Designing a minibinder for an archaeal JAB domain protein

A phenylalanine at the end of a beta strand marks the middle of this site, with a helix on one side and proline-bearing loops on the other. It belongs to a JAB domain-containing protein from unclassified Candidatus Bathyarchaeota, and the sequence here may cover just one domain.

Target: MEVLVDRGLLEEMLAFAKERHPKEAVMLLRGSVDREAITIKDYLFPPFATTNSISASYPIHMLPIDFSIVGSAHSHPSGSLEQSTQDIHNIYGRISLLMAYPYGLGDVVAYNKQAERLVIRVTG

Starting binder, 71 residues: RLSGVELYDLGMKFLNELAKKYNGIPVAFKIDVKNQRIELIVWSPKRRKTIFEFPVVDDNGNIIADKIVIQ

In silico complex, binder last:
Amino acid sequence: MEVLVDRGLLEEMLAFAKERHPKEAVMLLRGSVDREAITIKDYLFPPFATTNSISASYPIHMLPIDFSIVGSAHSHPSGSLEQSTQDIHNIYGRISLLMAYPYGLGDVVAYNKQAERLVIRVTG
Amino acid sequence: RLSGVELYDLGMKFLNELAKKYNGIPVAFKIDVKNQRIELIVWSPKRRKTIFEFPVVDDNGNIIADKIVIQ
Repeated sequence: MEVLVDRGLLEEMLAFAKERHPKEAVMLLRGSVDREAITIKDYLFPPFATTNSISASYPIHMLPIDFSIVGSAHSHPSGSLEQSTQDIHNIYGRISLLMAYPYGLGDVVAYNKQAERLVIRVTG
Repeated sequence: RLSGVELYDLGMKFLNELAKKYNGIPVAFKIDVKNQRIELIVWSPKRRKTIFEFPVVDDNGNIIADKIVIQ
């Protein structure tokens, strides 16, 4: 299972996280899932600035199907690519994407709900 | 021109106003830095999506975001 994301989209997300640094950036991820990959197609900003509020604000059963939420993304101003205990407990959807300082293309990792790292394939 | 964070701050302000009006309804927003626009997304009753989209600058580049009223 791989995570696919367009280079331009990922660069846009990283640029925002860099500009927001040292404050945390939090995003919902829209996309699609097939047998071999989870594709990130877009991101949305939720009405809060921390990952621990996503599940309380967005119960999956209340979102319309056309939202196509596959996961969330957030930034680590510390530069850590490791999930905190709180990150692990607050995974929303299928994947959690971490963007770490200094927010280059190599400073991104994806985790599944089992806290396992997924391969990210940047397209474009 | 507004930066991405400045657009984010405006989007969050509008989203919070919208959330008060549509209490308990999921809302989100997108920013478009290149085009200086904000898109608000509301999940309406019966799980339908409604989108409010507006520029935050006029044709001369003047910031008009403080004069936008969401209906």

That phenylalanine is the target's F45. The binder lays its first strand alongside it, with F29 making a backbone-to-backbone hydrogen bond to F45 and K30 forming a salt bridge to the target's D42. The binder's first helix runs past target residues F16, E19, R20 and P47, while its strands reach the loop carrying Y58 and M62.

All structures and changes in binding described here come from computation, not experiment. Each trial mutates the binder and is compared with the parent, the best design up to that point.

Trial 1, E39->K, is predicted to bind more tightly and becomes the parent. Neither side chain at this second-strand position holds a contact with the target. Elsewhere, the binder's K30 gains contact with target Y43, and its K49 no longer sits near the like-charged R30 of the target. The benefit is probably indirect, perhaps through relief of that repulsion.

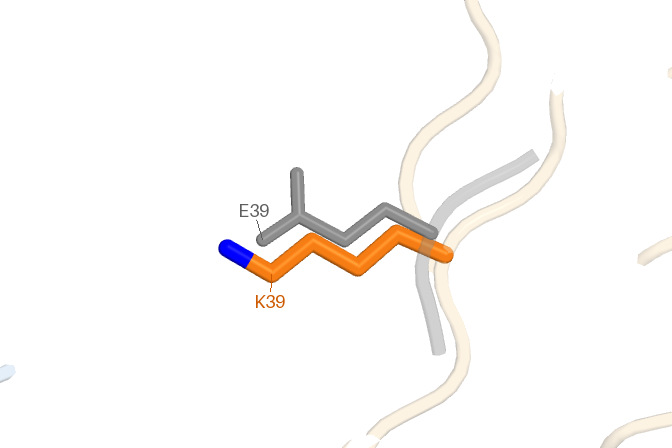
E39->K, with the old side chain gray and the new one orange; target residues, blue in these close-ups, are too distant to appear. In every panel, a dashed line is a polar contact in that particular model; the discussion ignores those that don't recur across predictions.

In trial 2, P26->E + F29->Y is a far poorer predicted binder. Tyrosine keeps both of F29's interactions with target F45. Glutamate, however, leaves the target's P47, where the proline rested, for the stretch from M62 to I65, and hydrogen bonds to the I65 backbone. The binder's V27 loses its backbone bond to target Y58, and the K49 repulsion returns. A displaced first strand seems likely, though the two mutations are not separated.

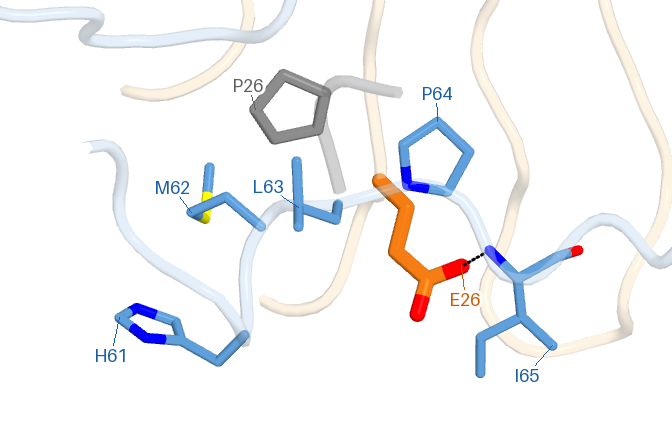
P26->E near target residues H61 to I65, with the old binder superposed on the new pose.

With V5->Y, trial 3 is predicted to bind more weakly. Tyrosine preserves valine's contacts with target E19 and R20 and even adds a hydrogen bond to R20. But the binder's G4 loses its backbone bond to E19, and I31 loses target F16. I suspect the large ring unsettles the start of the helix, costing more than the new bond returns.

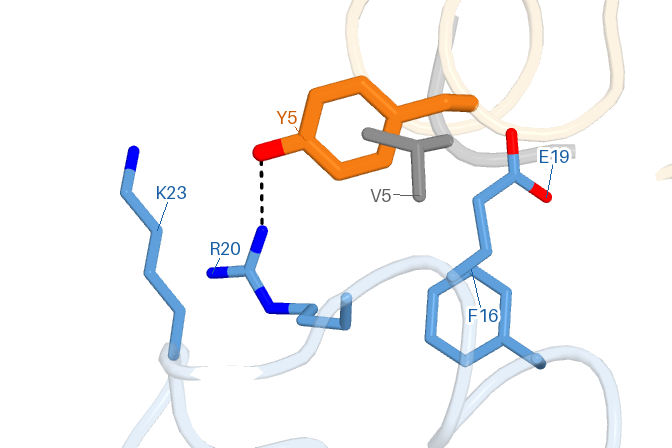
V5->Y beside target F16, E19, R20 and K23.

Trial 4 brings E6->Q + L40->A, which is superior by the score, and both mutations carry forward. Neither position, in the helix or the second strand, engages the target before or after. The only contact change is that the binder's W43 leaves target P64, which does not explain the gain.

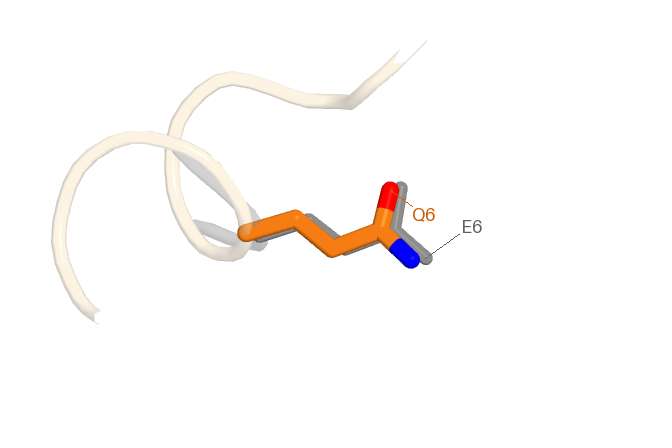
E6->Q, with no target residue near enough to draw.

V5->L + K30->E, in trial 5, scores about level with the parent, which stays. Leucine retains the contacts with target E19 and R20 and reaches F16. Glutamate replaces the salt bridge to D42 with a like-charge encounter and gives up Y43, while the binder's K49 pairs with target D66. Either the D42 bridge matters little, or the gains offset its loss.

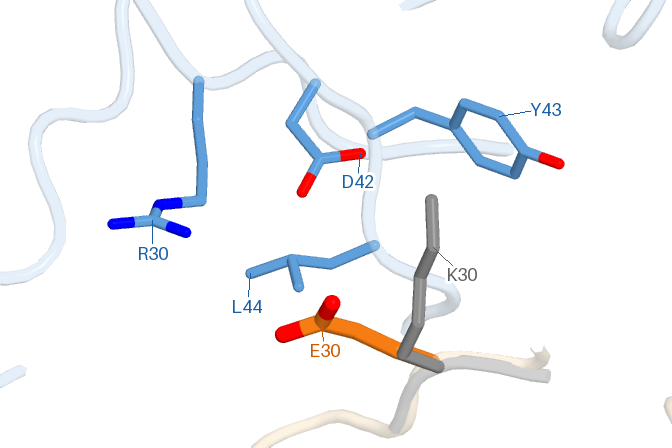
K30->E among target R30, D42, Y43 and L44.

Trial 6 is P26->A, a poorer predicted binder. Proline lies against the target's P47, whereas alanine touches Y58 instead. Since this mutation stands alone, it shows that the position matters. The ring may supply a close nonpolar fit to P47, or it may hold the backbone in a suitable shape.

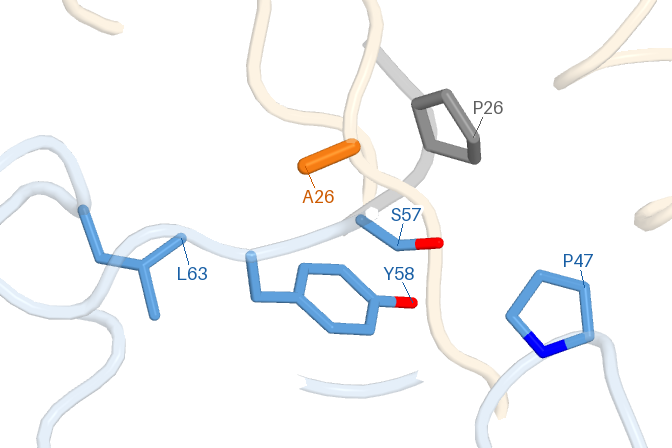
P26->A with target P47, S57, Y58 and L63.

S3->V + I31->Q makes trial 7 inferior by the score. Valine has no hydroxyl to continue serine's hydrogen bond to target E19. Glutamine stays against target F45 but loses F16, and the binder's K30 loses target L44. Both the missing bond and a polar amide beside aromatic rings are plausible costs.

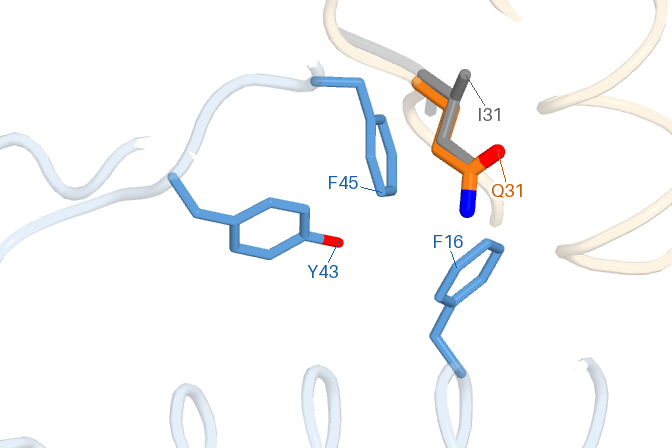
I31->Q near target F16, Y43 and F45.

In trial 8, I31->A leaves predicted binding essentially unchanged and is not kept. Alanine still touches target F45, and although it no longer reaches F16, the binder's V5 now does. Bulk at position 31 therefore looks dispensable, suggesting that the preceding loss involved more than the F16 contact.

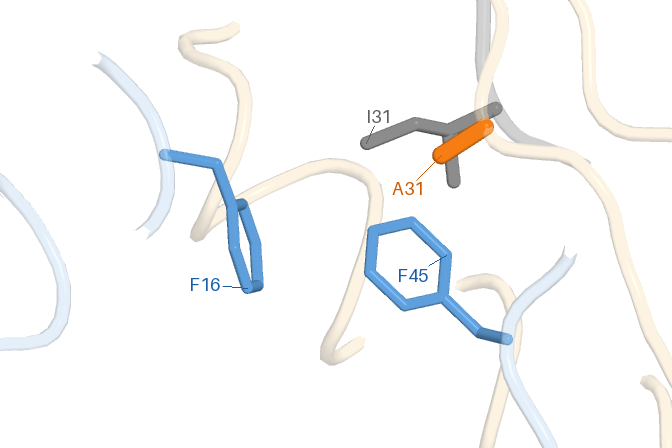
I31->A beside target F16 and F45.

Trial 9, T50->F + A65->K, is a better predicted binder and takes over as parent. On the third strand, threonine had no lasting target contact, and phenylalanine only grazes the target's M62. Loop position 65 stays clear of the target in both forms. So faint a contact hardly explains the improvement, and neither mutation can be credited alone.

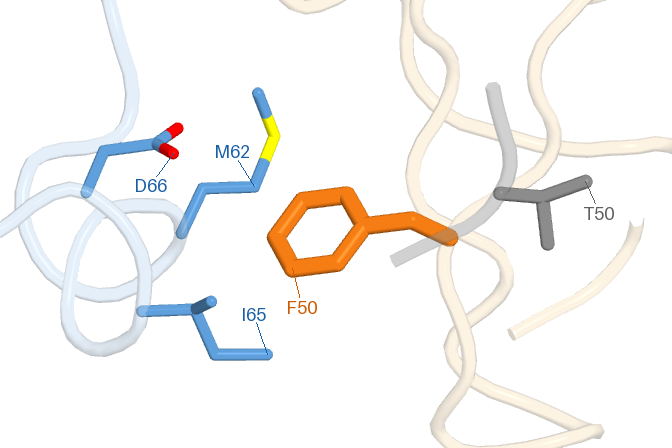
T50->F near target M62, I65 and D66.

I31->V, in trial 10, is predicted to bind about as well as the parent and is set aside. As with alanine, contact with target F45 survives, and F16 passes to the binder's V5. A smaller nonpolar side chain again appears sufficient.

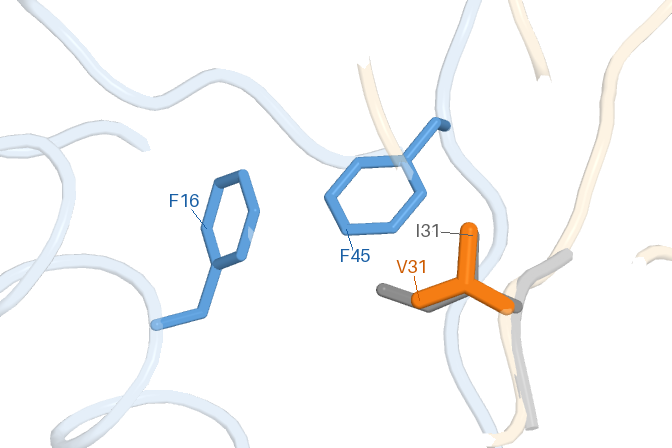
I31->V beside target F16 and F45.

For trial 11, G4->H + V27->F is predicted to bind much more weakly. Phenylalanine keeps the backbone bond to target Y58 and adds contacts with L28, Y58, F67 and I69. Histidine touches target F16 but lacks glycine's backbone bond to E19, and the binder also loses the contacts of S3 with E19, V5 with R20 and K30 with Y43. The helix tip appears dislodged, although the bulky ring at 27 could share the blame.

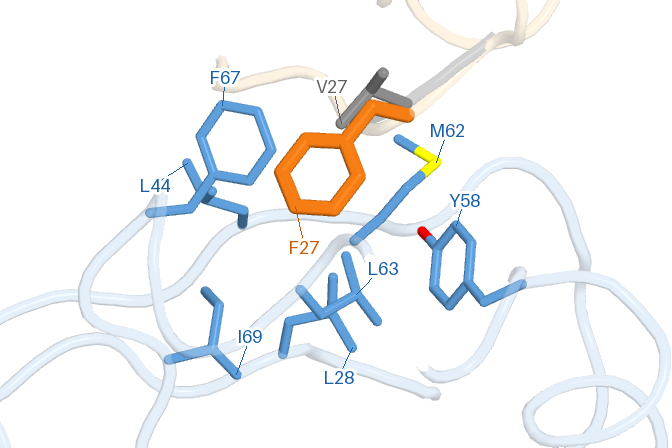
V27->F among target L28, L44, Y58, M62, L63, F67 and I69.

Trial 12, F29->S, makes no real difference to the score, so the parent stands. Serine gives up the ring contact with target F45 but keeps the backbone hydrogen bond. The binder's M12 loses target P47 and F48, while V5, I25 and F50 gain contacts with F16, S57 and M62, respectively. The strand pairing seems to matter more than the ring, though those gains may compensate.

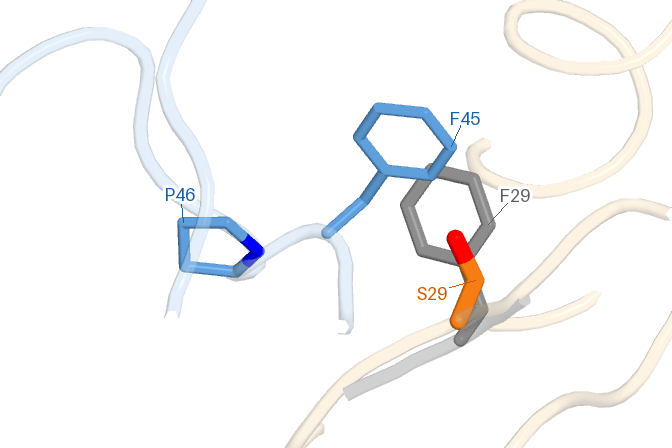
F29->S next to target F45 and P46.

With K30->N, trial 13 comes out about even with the parent and is not adopted. Asparagine loses the salt bridge to target D42, but hydrogen bonds to the Y43 backbone and stays against Y43 and L44. The binder's V5 also picks up target F16. A positive charge here is apparently optional.

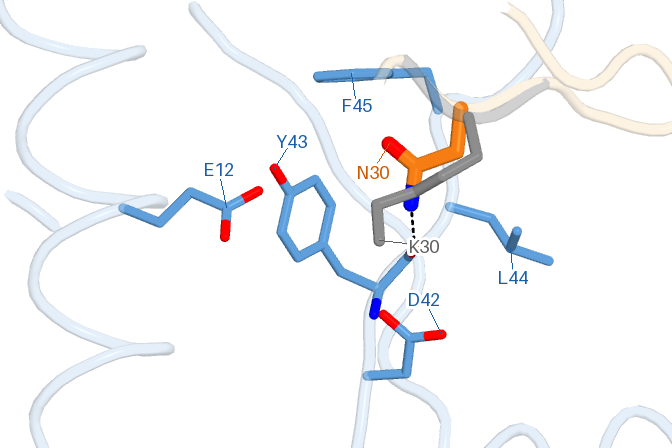
K30->N with target E12 and the stretch from D42 to F45.

D9->N, in trial 14, is neither a better nor a poorer predicted binder and is dropped. Both side chains merely brush the target's R20 from the helix, and the binder's V5 again gains target F16. The aspartate formed no steady salt bridge, so its charge probably contributed little.

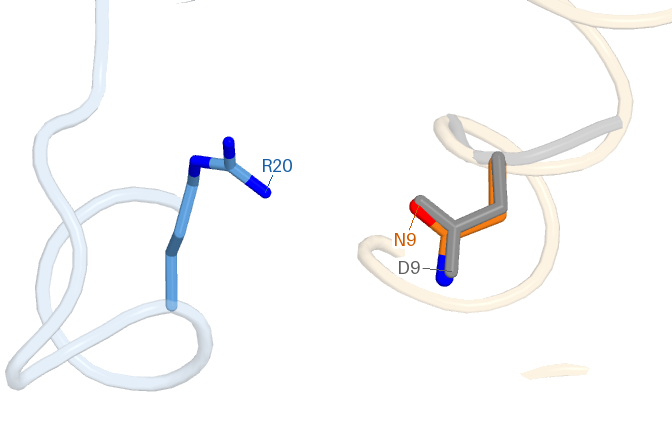
D9->N near target R20.

Trial 15 combines F50->T + K67->E, and predicted binding holds roughly steady, leaving the parent in place. A glancing contact with target M62 becomes one with P64, loop position 67 remains away from the target, and the binder's V27 gains target F67. Restoring threonine with no evident penalty casts doubt on F50 as the source of the gain in trial 9, though the second mutation clouds the comparison.

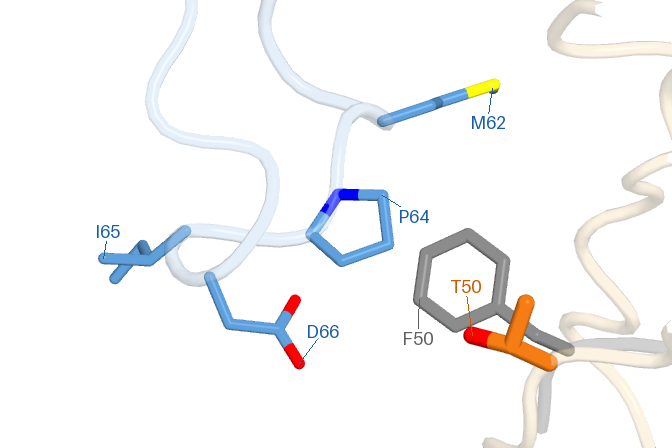
F50->T near target M62, P64, I65 and D66.

In trial 16, P26->M + E53->W is on a par with the parent by the score and is not retained. Methionine takes over proline's contact with target P47, while position 53 on the third strand engages the target in neither form. The binder's V27 and F50 gain target F67, and I41 gains L44. Proline thus seems replaceable when its substitute stays against P47.

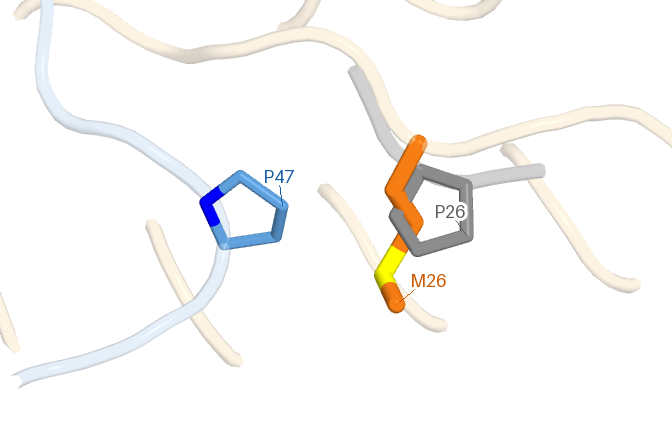
P26->M against target P47.

V27->T + A28->S, trial 17, is predicted to bind more weakly. Serine keeps alanine's contact with target L44, but threonine loses the backbone bond to Y58 and lies against P64. The binder's W43 likewise shifts from target M62 to P64. Adding hydroxyls along this largely nonpolar seam may disturb how the strand meets the loop, but either mutation could be responsible.

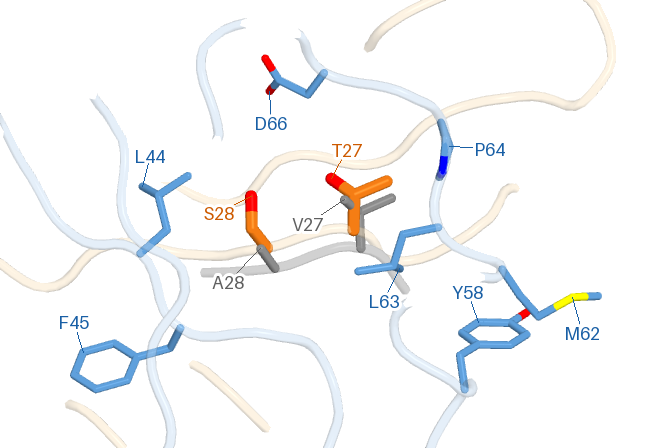
V27->T + A28->S with target L44, F45, Y58, M62, L63, P64 and D66.

Trial 18, P26->M + K30->R, is far inferior by the score. Arginine looks well connected, forming salt bridges to target E12 and D42 and hydrogen bonds to Y43, though it leaves L44. This time methionine abandons target P47 for Y58, M62 and L63, and the binder's W43 trades M62 for P64. Since methionine was tolerated in trial 16, arginine or the combination may shift the strand out of its favored position.

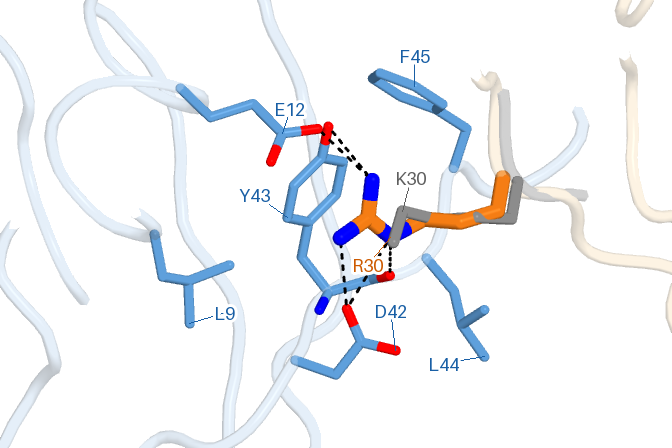
K30->R among target L9, E12, D42, Y43, L44 and F45.

In trial 19, V5->K + Y8->E is a much poorer predicted binder. Lysine keeps the contacts with target E19 but loses R20. Glutamate forms a salt bridge to R20 and still touches F45, yet gives up tyrosine's contact with F16. Charge pairing seems a poor substitute for nonpolar and aromatic cover over this patch, although neither mutation is tested alone.

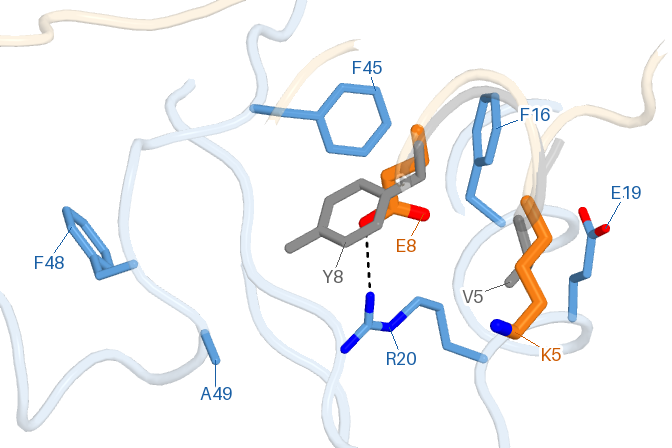
V5->K + Y8->E with target F16, E19, R20, F45, F48 and A49.

The best design overall comes from trial 9 and carries E6->Q + E39->K + L40->A + T50->F + A65->K. It is a far better predicted binder than the start, with a confidently modelled interface. None of these mutations makes a firm target contact, so they may work through the binder's fold or overall charge.

Final binder: RLSGVQLYDLGMKFLNELAKKYNGIPVAFKIDVKNQRIKAIVWSPKRRKFIFEFPVVDDNGNIIKDKIVIQ

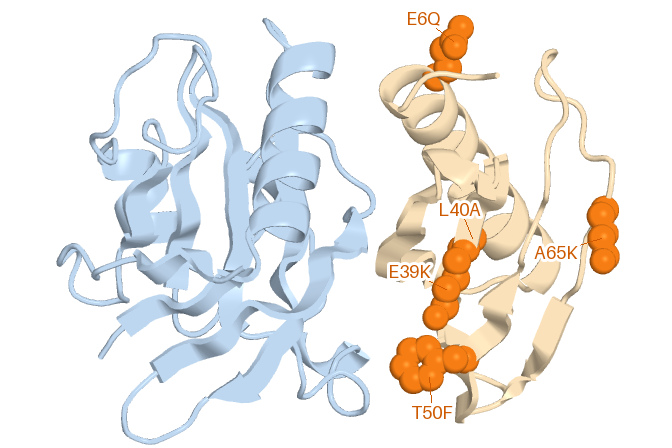
The final complex, with the target pale blue, the binder pale orange and side chains that differ from the start as orange spheres.

For this target, the predictions favor a helix tip that hydrogen bonds to E19 through the binder's S3 and the backbones of G4 and V5. They favor a moderate aliphatic side chain at binder position 5 and the tyrosine at 8 covering target F16, R20 and F45, with M12 and L15 against P47. Along the first strand, they favor proline at 26 resting on target P47, valine at 27 bonded through its backbone to Y58, alanine at 28 against L44, and backbone pairing between 29 and F45. The binder's W43 stays against target M62.

There is latitude in the side chain at 29, position 30 accepts lysine or asparagine, and 31 needs only a small nonpolar residue. The predictions discourage tyrosine at 5, alanine at 26, and combinations that strip the bonds to E19, put charges at 5 and 8, or pull the strand away from P47 and Y58. Extra salt bridges and hydrogen bonds do not rescue designs that disturb those anchors.